User: The target is a nuclease from Pseudomonadota.

Target sequence: MGHWFLYLLECRDGSYYAGISTDVEARFRAHLAGKGARYTRAHPPLRILGMRVYADRAAASRAEWQIKQQPRERKLAWLLHAGETRP

Starting binder: QSLFSDDGGGASANERRYADMQNFVNFAIRAAQRYQRRVAGMKESEKRRAMRSAIREVRREERRARRKYGDASDALRSIFRLFLRSVRAA

Modelled complex:
């Protein structure tokens, strides 16, 4: 299927990591095993805070760029309200 | 109201499908968070009952979503597997 997810991780040190994937469960396993990303090797992941489903990679990639622009304390709220009209 | 707030006829059928799937994503994440809060401080024996209850709740909601979007079953399955991982790790 052509679905894509944007996901937001909380790391053990309190930092956040955003990424996109077609299979977030497998991607999260990779992060836990130290094979996911350079950032999450240095900042071990703790849990998934939220996810958002998109119809294609382009939409998910745009959303990934947008959430990365948000300050940490606003990332989760942004994710929960993404797709609503108030930028 | 349905699983998603459907703002009306301006959205394509595909956009509505993904908005409705987002409601299940949100439901599953909230259910995992409720479980984690509930079991903080529980004895191990009590956690198992709470886990079964949480899984049953989310499974029921997945079946409701699947009736609407049978064609998106891979996405729904992926979300459910994430939920299972989350509650089993708690």
């Amino acid at each position: 299927m052509g679905h894509w997810f944007l996901y937001l991780l909380e790391c053990r040190d309190g930092s956040y990591y955003a990424g996109i994937s077609t299979d977030v469960e497998a991607r999260f396993r990779a992060h836990l095993a130290g094979k996911g990303a350079r950032y999450t090797r240095a900042h071990p992941p703790l849990r998934i805070l939220g996810m958002r489903v998109y119809a294609d990679r382009a939409a998910a990639s745009r959303a990934e760029w947008q959430i990365k622009q948000q300050p940490r304390e606003r990332k989760l709220a942004w994710l929960l309200h993404a797709g609503e009209t108030r930028p | 109201q349905s699983l998603f707030s459907d703002d009306g006829g301006g959205a394509s059928a595909n956009e509505r499908r993904y908005a409705d799937m987002q409601n299940f994503v949100n439901f599953a994440i909230r259910a995992a968070q409720r479980y984690q809060r509930r079991v903080a401080g529980m004895k191990e024996s009590e956690k198992r009952r709470a886990m079964r209850s949480a899984i049953r709740e989310v499974r029921r909601e997945e079946r409701r979503a699947r009736r609407k979007y049978g064609d998106a079953s891979d996405a729904l399955r992926s979300i459910f597997r994430l939920f299972l991982r989350s509650v089993r790790a708690a």

Reply: All structures and binding outcomes here are computational predictions, and none has been measured.

User: How does a binder with Val25Trp, Gln36Met, Asp71Asn and Asp74Phe fare?

Reply: It scores far below the starting design, which remains the parent, and has no reliable modelled placement. Val25 rests against target Met51, while the other changed positions make little or no contact. Tryptophan may be too bulky there, though the changes cannot be separated.

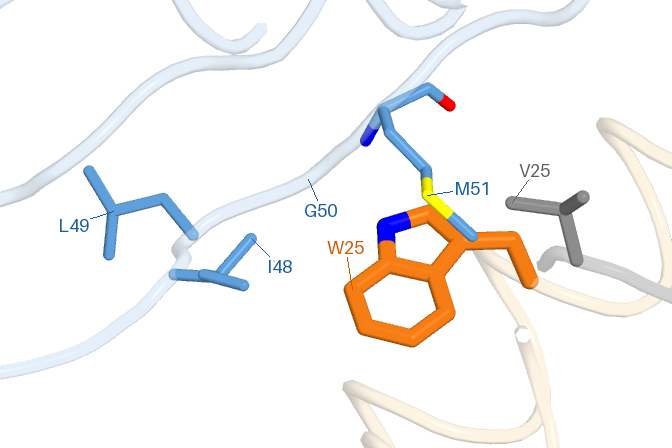
Val25Trp near target Gly50 and Met51, with the old side chain gray, the new one orange and target residues blue. The close-ups each come from a single predicted structure, whose polar contacts are dashed; the discussion ignores those that don't recur across predictions.

User: What about Leu82Val?

Reply: This mutant scores far above the parent and replaces it. Like leucine, valine nestles against target Val24, Glu25, Ile48 and Met51. Binder Ser78 now meets target Phe5, while binder Ile29 eases off target Gly50. The shorter side chain probably lets the binder's third helix settle more snugly.

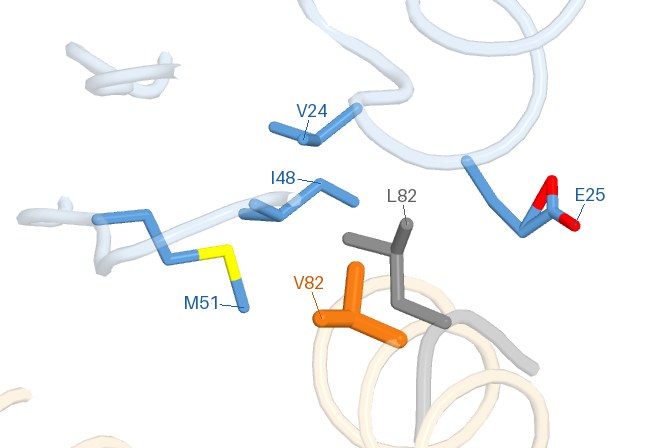
Leu82Val among target Val24, Glu25, Ile48 and Met51.

User: And Gln22Trp?

Reply: It scores far below the parent, with no dependable pose. Gln22 lies against target Arg52 and hydrogen-bonds to the strand backbone at target Met51 and Val53. A glutamine amide can both donate and accept hydrogen bonds, a pairing that tryptophan's bulky ring cannot reproduce.

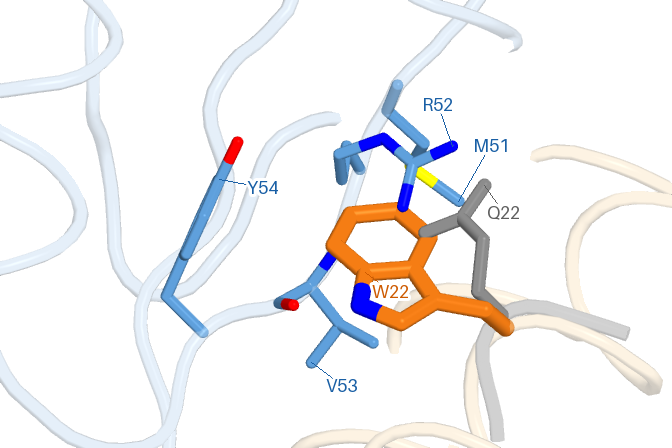
Gln22Trp laid onto the parent's pose, beside target Met51, Arg52 and Val53.

User: What does Ser78Tyr do?

Reply: The mutant scores below the parent. Tyrosine keeps serine's contact with target Phe5 and adds hydrogen bonds to target Asp23 and the backbone of target Val24 and Glu25. However, the binder shifts, and its Val82 loses target Val24 and Ile48. The new bonds apparently fail to repay that lost packing.

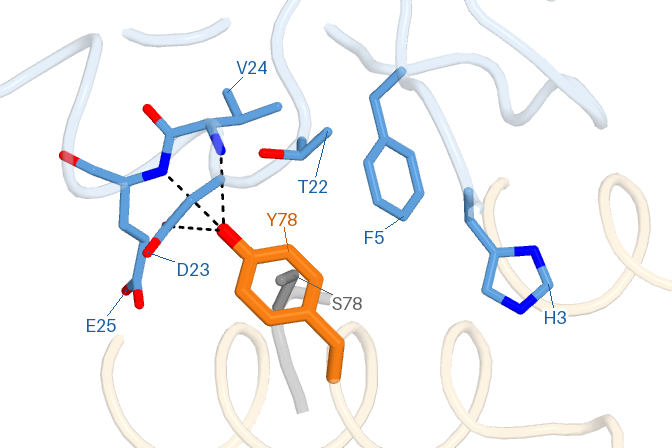
Ser78Tyr with target Phe5, Asp23, Val24 and Glu25.

User: Suppose Gln1Thr, Val25Ile, Ile79Trp and Arg85Leu come together?

Reply: Together they score below the parent. Ile25 adds a contact with target Val53, but Trp79 trades target Phe5 for Gly50. Arg85's salt bridge to target Glu25 is gone, and Leu85 only grazes target Arg29. Position 1 stays clear of the target. The binder shifts, with no single change identifiable as the cause.

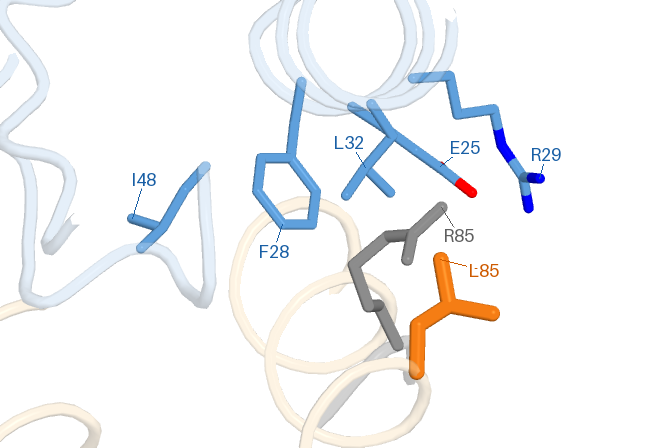
Arg85Leu near target Glu25, Phe28 and Arg29.

User: How about Val82Arg?

Reply: That scores far below the parent. Arginine forms a salt bridge with target Glu25 and still meets target Ile48, but gives up target Val24 and Met51. A long, charged side chain seems a poor match for this mostly hydrophobic site.

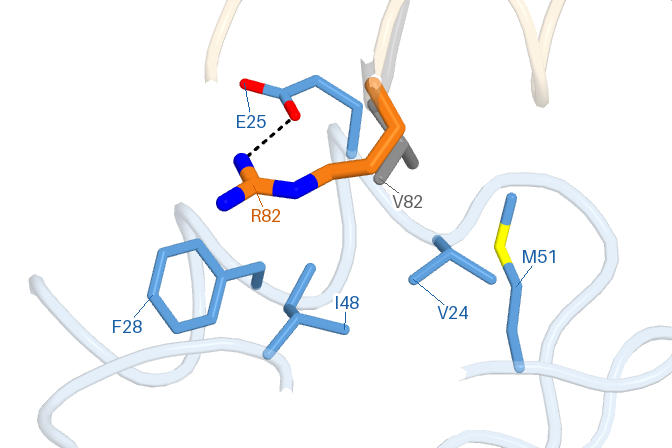
Val82Arg among target Val24, Glu25, Ile48 and Met51.

User: What happens with Tyr18Lys, Gln22Glu, Ile79Ala and Val82Ala?

Reply: The mutant scores far below the parent and cannot be placed with confidence. Lysine removes the ring lying against target His3, Val53, Tyr54 and Ala55, and glutamate lacks glutamine's hydrogen-bond donor. The alanines trim side chains that meet target Met51. Any of these losses could matter.

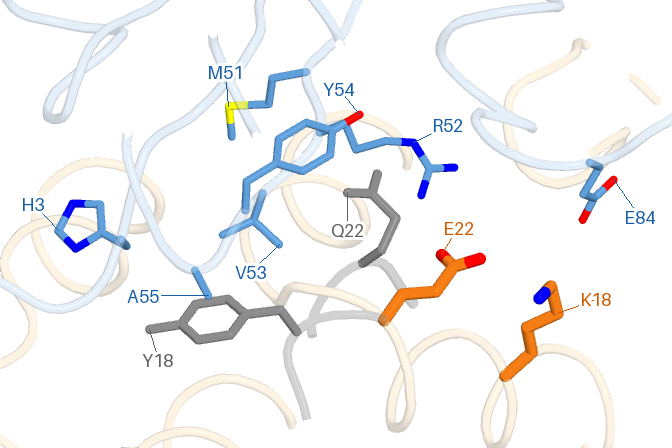
Tyr18Lys and Gln22Glu laid onto the parent's pose, near target His3 and Met51 through Ala55.

User: And Gln22Arg, Ile29Leu, Asp74Tyr and Arg85Ser?

Reply: This set scores far below the parent, leaving the pose uncertain. Arginine replaces the backbone-binding amide and could bring a positive charge beside target Arg52, while serine cannot form Arg85's salt bridge. Ile29 and Asp74 have little or no contact to lose. Position 22 is a plausible cause, though not isolated here.

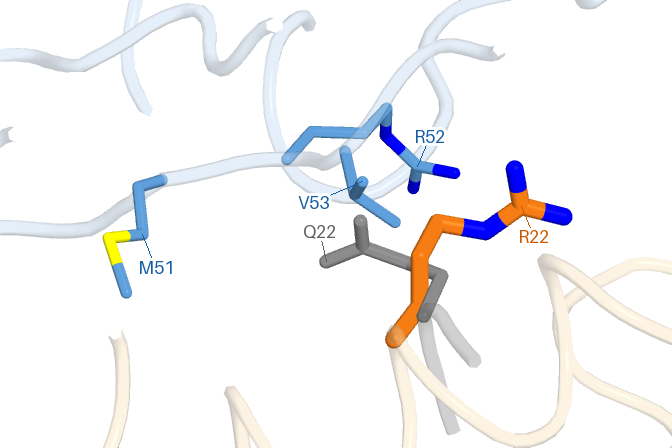
Gln22Arg beside target Met51, Arg52 and Val53.

User: What about Val82Ile?

Reply: Despite adding just one carbon, it scores far below the parent. Isoleucine retains target Val24, Glu25 and Met51 but loses target Ile48. The contacts alone hardly explain so large a drop, though the leucine and arginine results also suggest that space is tight.

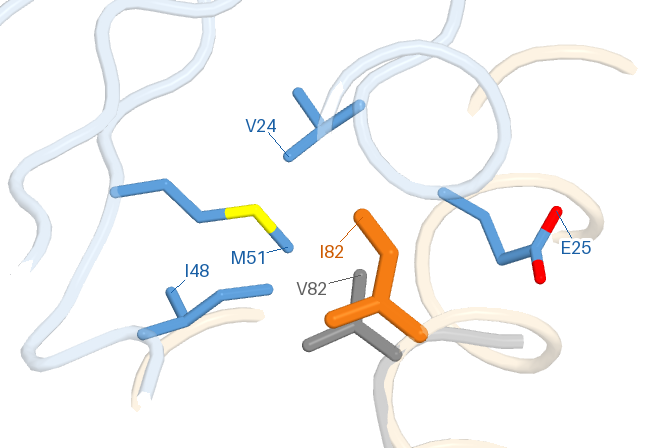
Val82Ile among target Val24, Glu25, Ile48 and Met51.

User: How do Tyr18Lys, Ser78Asp, Val82Tyr and Arg85Glu fare together?

Reply: They score far below the parent. Lys18 makes no lasting contact, Asp78 leaves target Phe5, and Tyr82 loses target Val24 and Glu25. Glu85 gains a salt bridge to target Arg29 but sits near the like-charged target Glu25. With opposite charges side by side on this target helix, either charge on the binder risks repulsion.

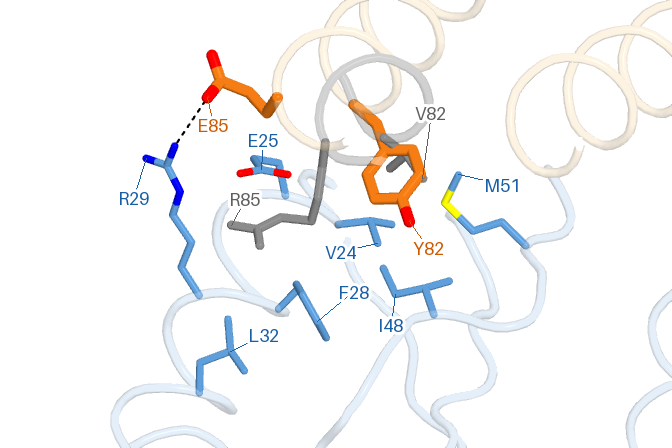
Arg85Glu and Val82Tyr near target Val24, Glu25, Arg29, Ile48 and Met51.

User: What does Arg85Val do?

Reply: It scores above the parent and is carried forward. Valine gives up the salt bridge but sits against target Glu25, Phe28 and Arg29. A compact, neutral side chain may help by keeping the packing without repelling target Arg29. Elsewhere, binder Gln33 gains a hydrogen bond to the backbone of target Leu49, and binder Val82 loses target Ile48.

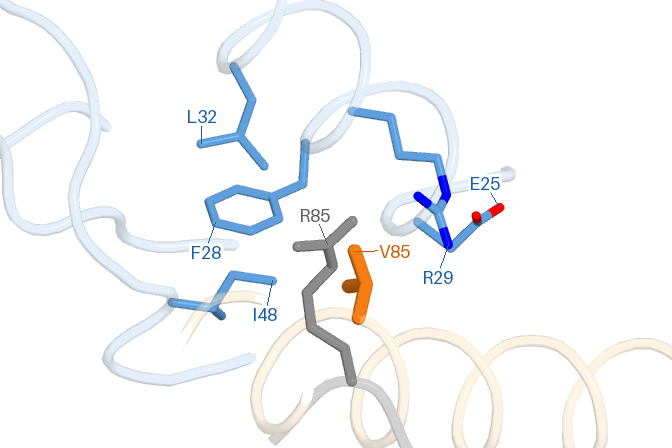
Arg85Val against target Glu25, Phe28 and Arg29.

User: And Gln33Arg, Ala65Val, Tyr69Leu and Asp74Lys?

Reply: The combination scores above the parent and becomes the new one. Arg33 loses that hydrogen bond and only brushes target Leu49 and Leu76. Lys74 grazes target His3, and positions 65 and 69 stay off the target. Binder Arg17 and Tyr18 now reach target Met1, and Tyr18 swaps target His3 for a hydrogen bond to the backbone of target Gly2. That rearrangement may help, but no single change can take the credit.

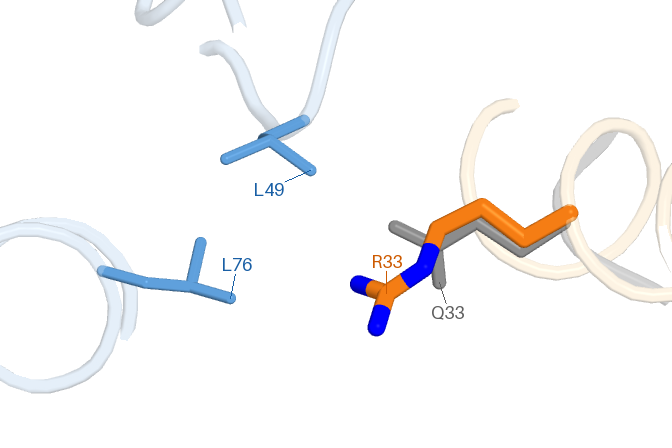
Gln33Arg near target Leu49 and Leu76.

User: What about Ala89Leu?

Reply: It scores about level with the parent, which is retained. Leucine leans on target Phe28, which alanine scarcely reaches, and binder Ser78 gains a hydrogen bond to the backbone of target Thr22. Extra contact at this edge appears to add little.

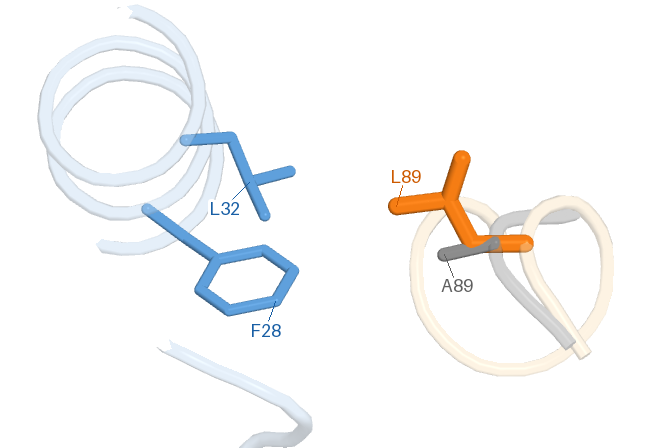
Ala89Leu beside target Phe28 and Leu32.

User: How does Tyr18Val fare?

Reply: This mutant scores below the parent. Valine still touches target Val53 and Ala55, but loses target Met1, Tyr54 and the hydrogen bond to target Gly2. Tyrosine's broad ring and hydroxyl probably span the gap between the target's N-terminus and its strand in a way valine cannot.

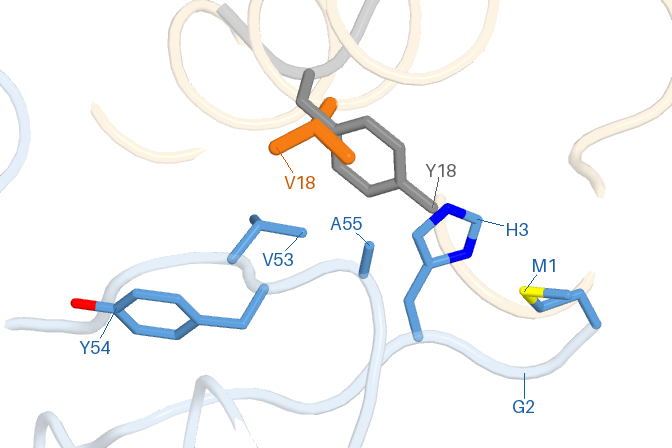
Tyr18Val near target Met1, Gly2, Val53, Tyr54 and Ala55.

User: And Arg17Leu, Gln22Asp, Val25Ala and Arg81Tyr?

Reply: These score below the parent. Asp22 forms a salt bridge with target Arg52 and keeps the backbone bond to target Val53, but loses the one to target Met51. Ala25 still touches that methionine. Leu17 leaves target Met1, and Tyr81 cannot keep arginine's salt bridge to target Glu25. The binder also shifts, so the cost may be shared.

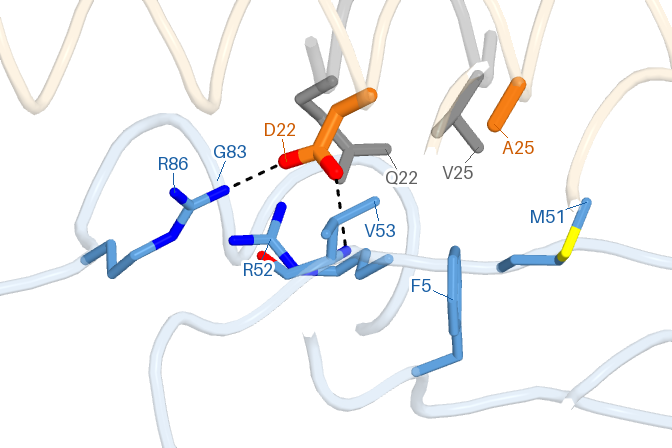
Gln22Asp and Val25Ala near target Met51, Arg52 and Val53.

User: What does Ile79Leu do?

Reply: It scores below the parent. Leucine keeps target Phe5 and adds target Met51, yet binder Arg17 and Tyr18 lose target Met1, and Tyr18 turns from target Gly2 back to His3. The different branching may subtly alter how the binder sits.

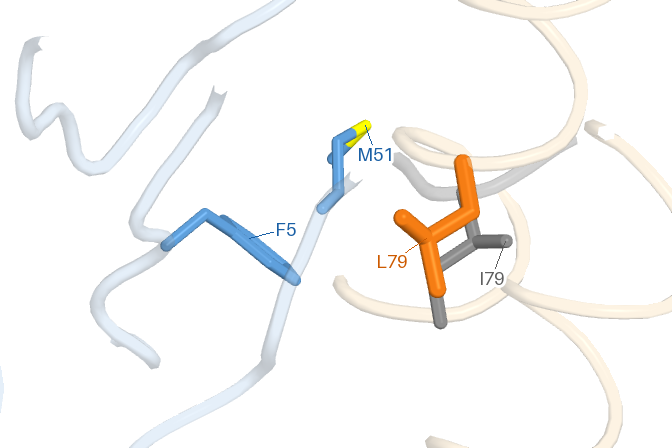
Ile79Leu beside target Phe5 and Met51.

User: And Ser45Arg?

Reply: The mutant scores about the same as the parent, which stays. Neither serine nor arginine makes steady contact with the target from this spot on the binder's second helix.

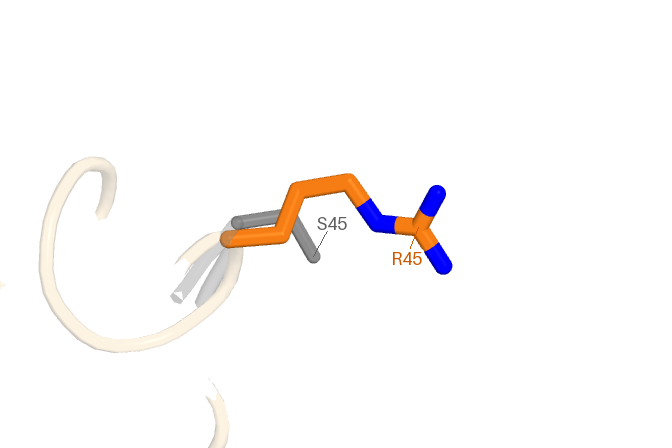
Ser45Arg, with no target residue close enough to be drawn.

User: Which design is best overall?

Reply: The one carrying Gln33Arg, Ala65Val, Tyr69Leu, Asp74Lys, Leu82Val and Arg85Val. It scores far above the start, with a confidently predicted interface.

Its sequence is: QSLFSDDGGGASANERRYADMQNFVNFAIRAARRYQRRVAGMKESEKRRAMRSAIREVRREERRVRRKLGDASKALRSIFRVFLVSVRAA

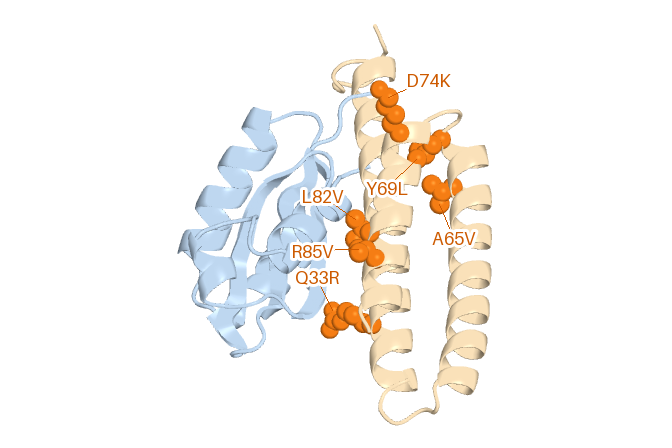
The final complex, with the target pale blue, the binder pale orange and side chains that differ from the start as orange spheres.

User: What does this target want from a binder?

Reply: The predictions favor two helices with closely fitted side chains. On the binder's first helix, they favor glutamine at 22 to hydrogen-bond with the backbone of target Met51 and Val53, and tyrosine at 18 to bridge that strand and the target's N-terminus. Binder Met21 and Val25 add hydrophobic packing alongside.

On the third helix, valine is favored at 82, against target Val24, Ile48 and Met51, and at 85, where the target presents Phe28 and both charges. Small Ser78 and branched Ile79 suit target Phe5. Binder Arg81 supplies a salt bridge to target Glu25, though its value is not tested alone.

The predictions argue against anything larger than valine at 82, bulky rings at 22 or 78, and losing the ring at 18. They also disfavor new salt bridges or hydrogen bonds that come at the expense of close packing.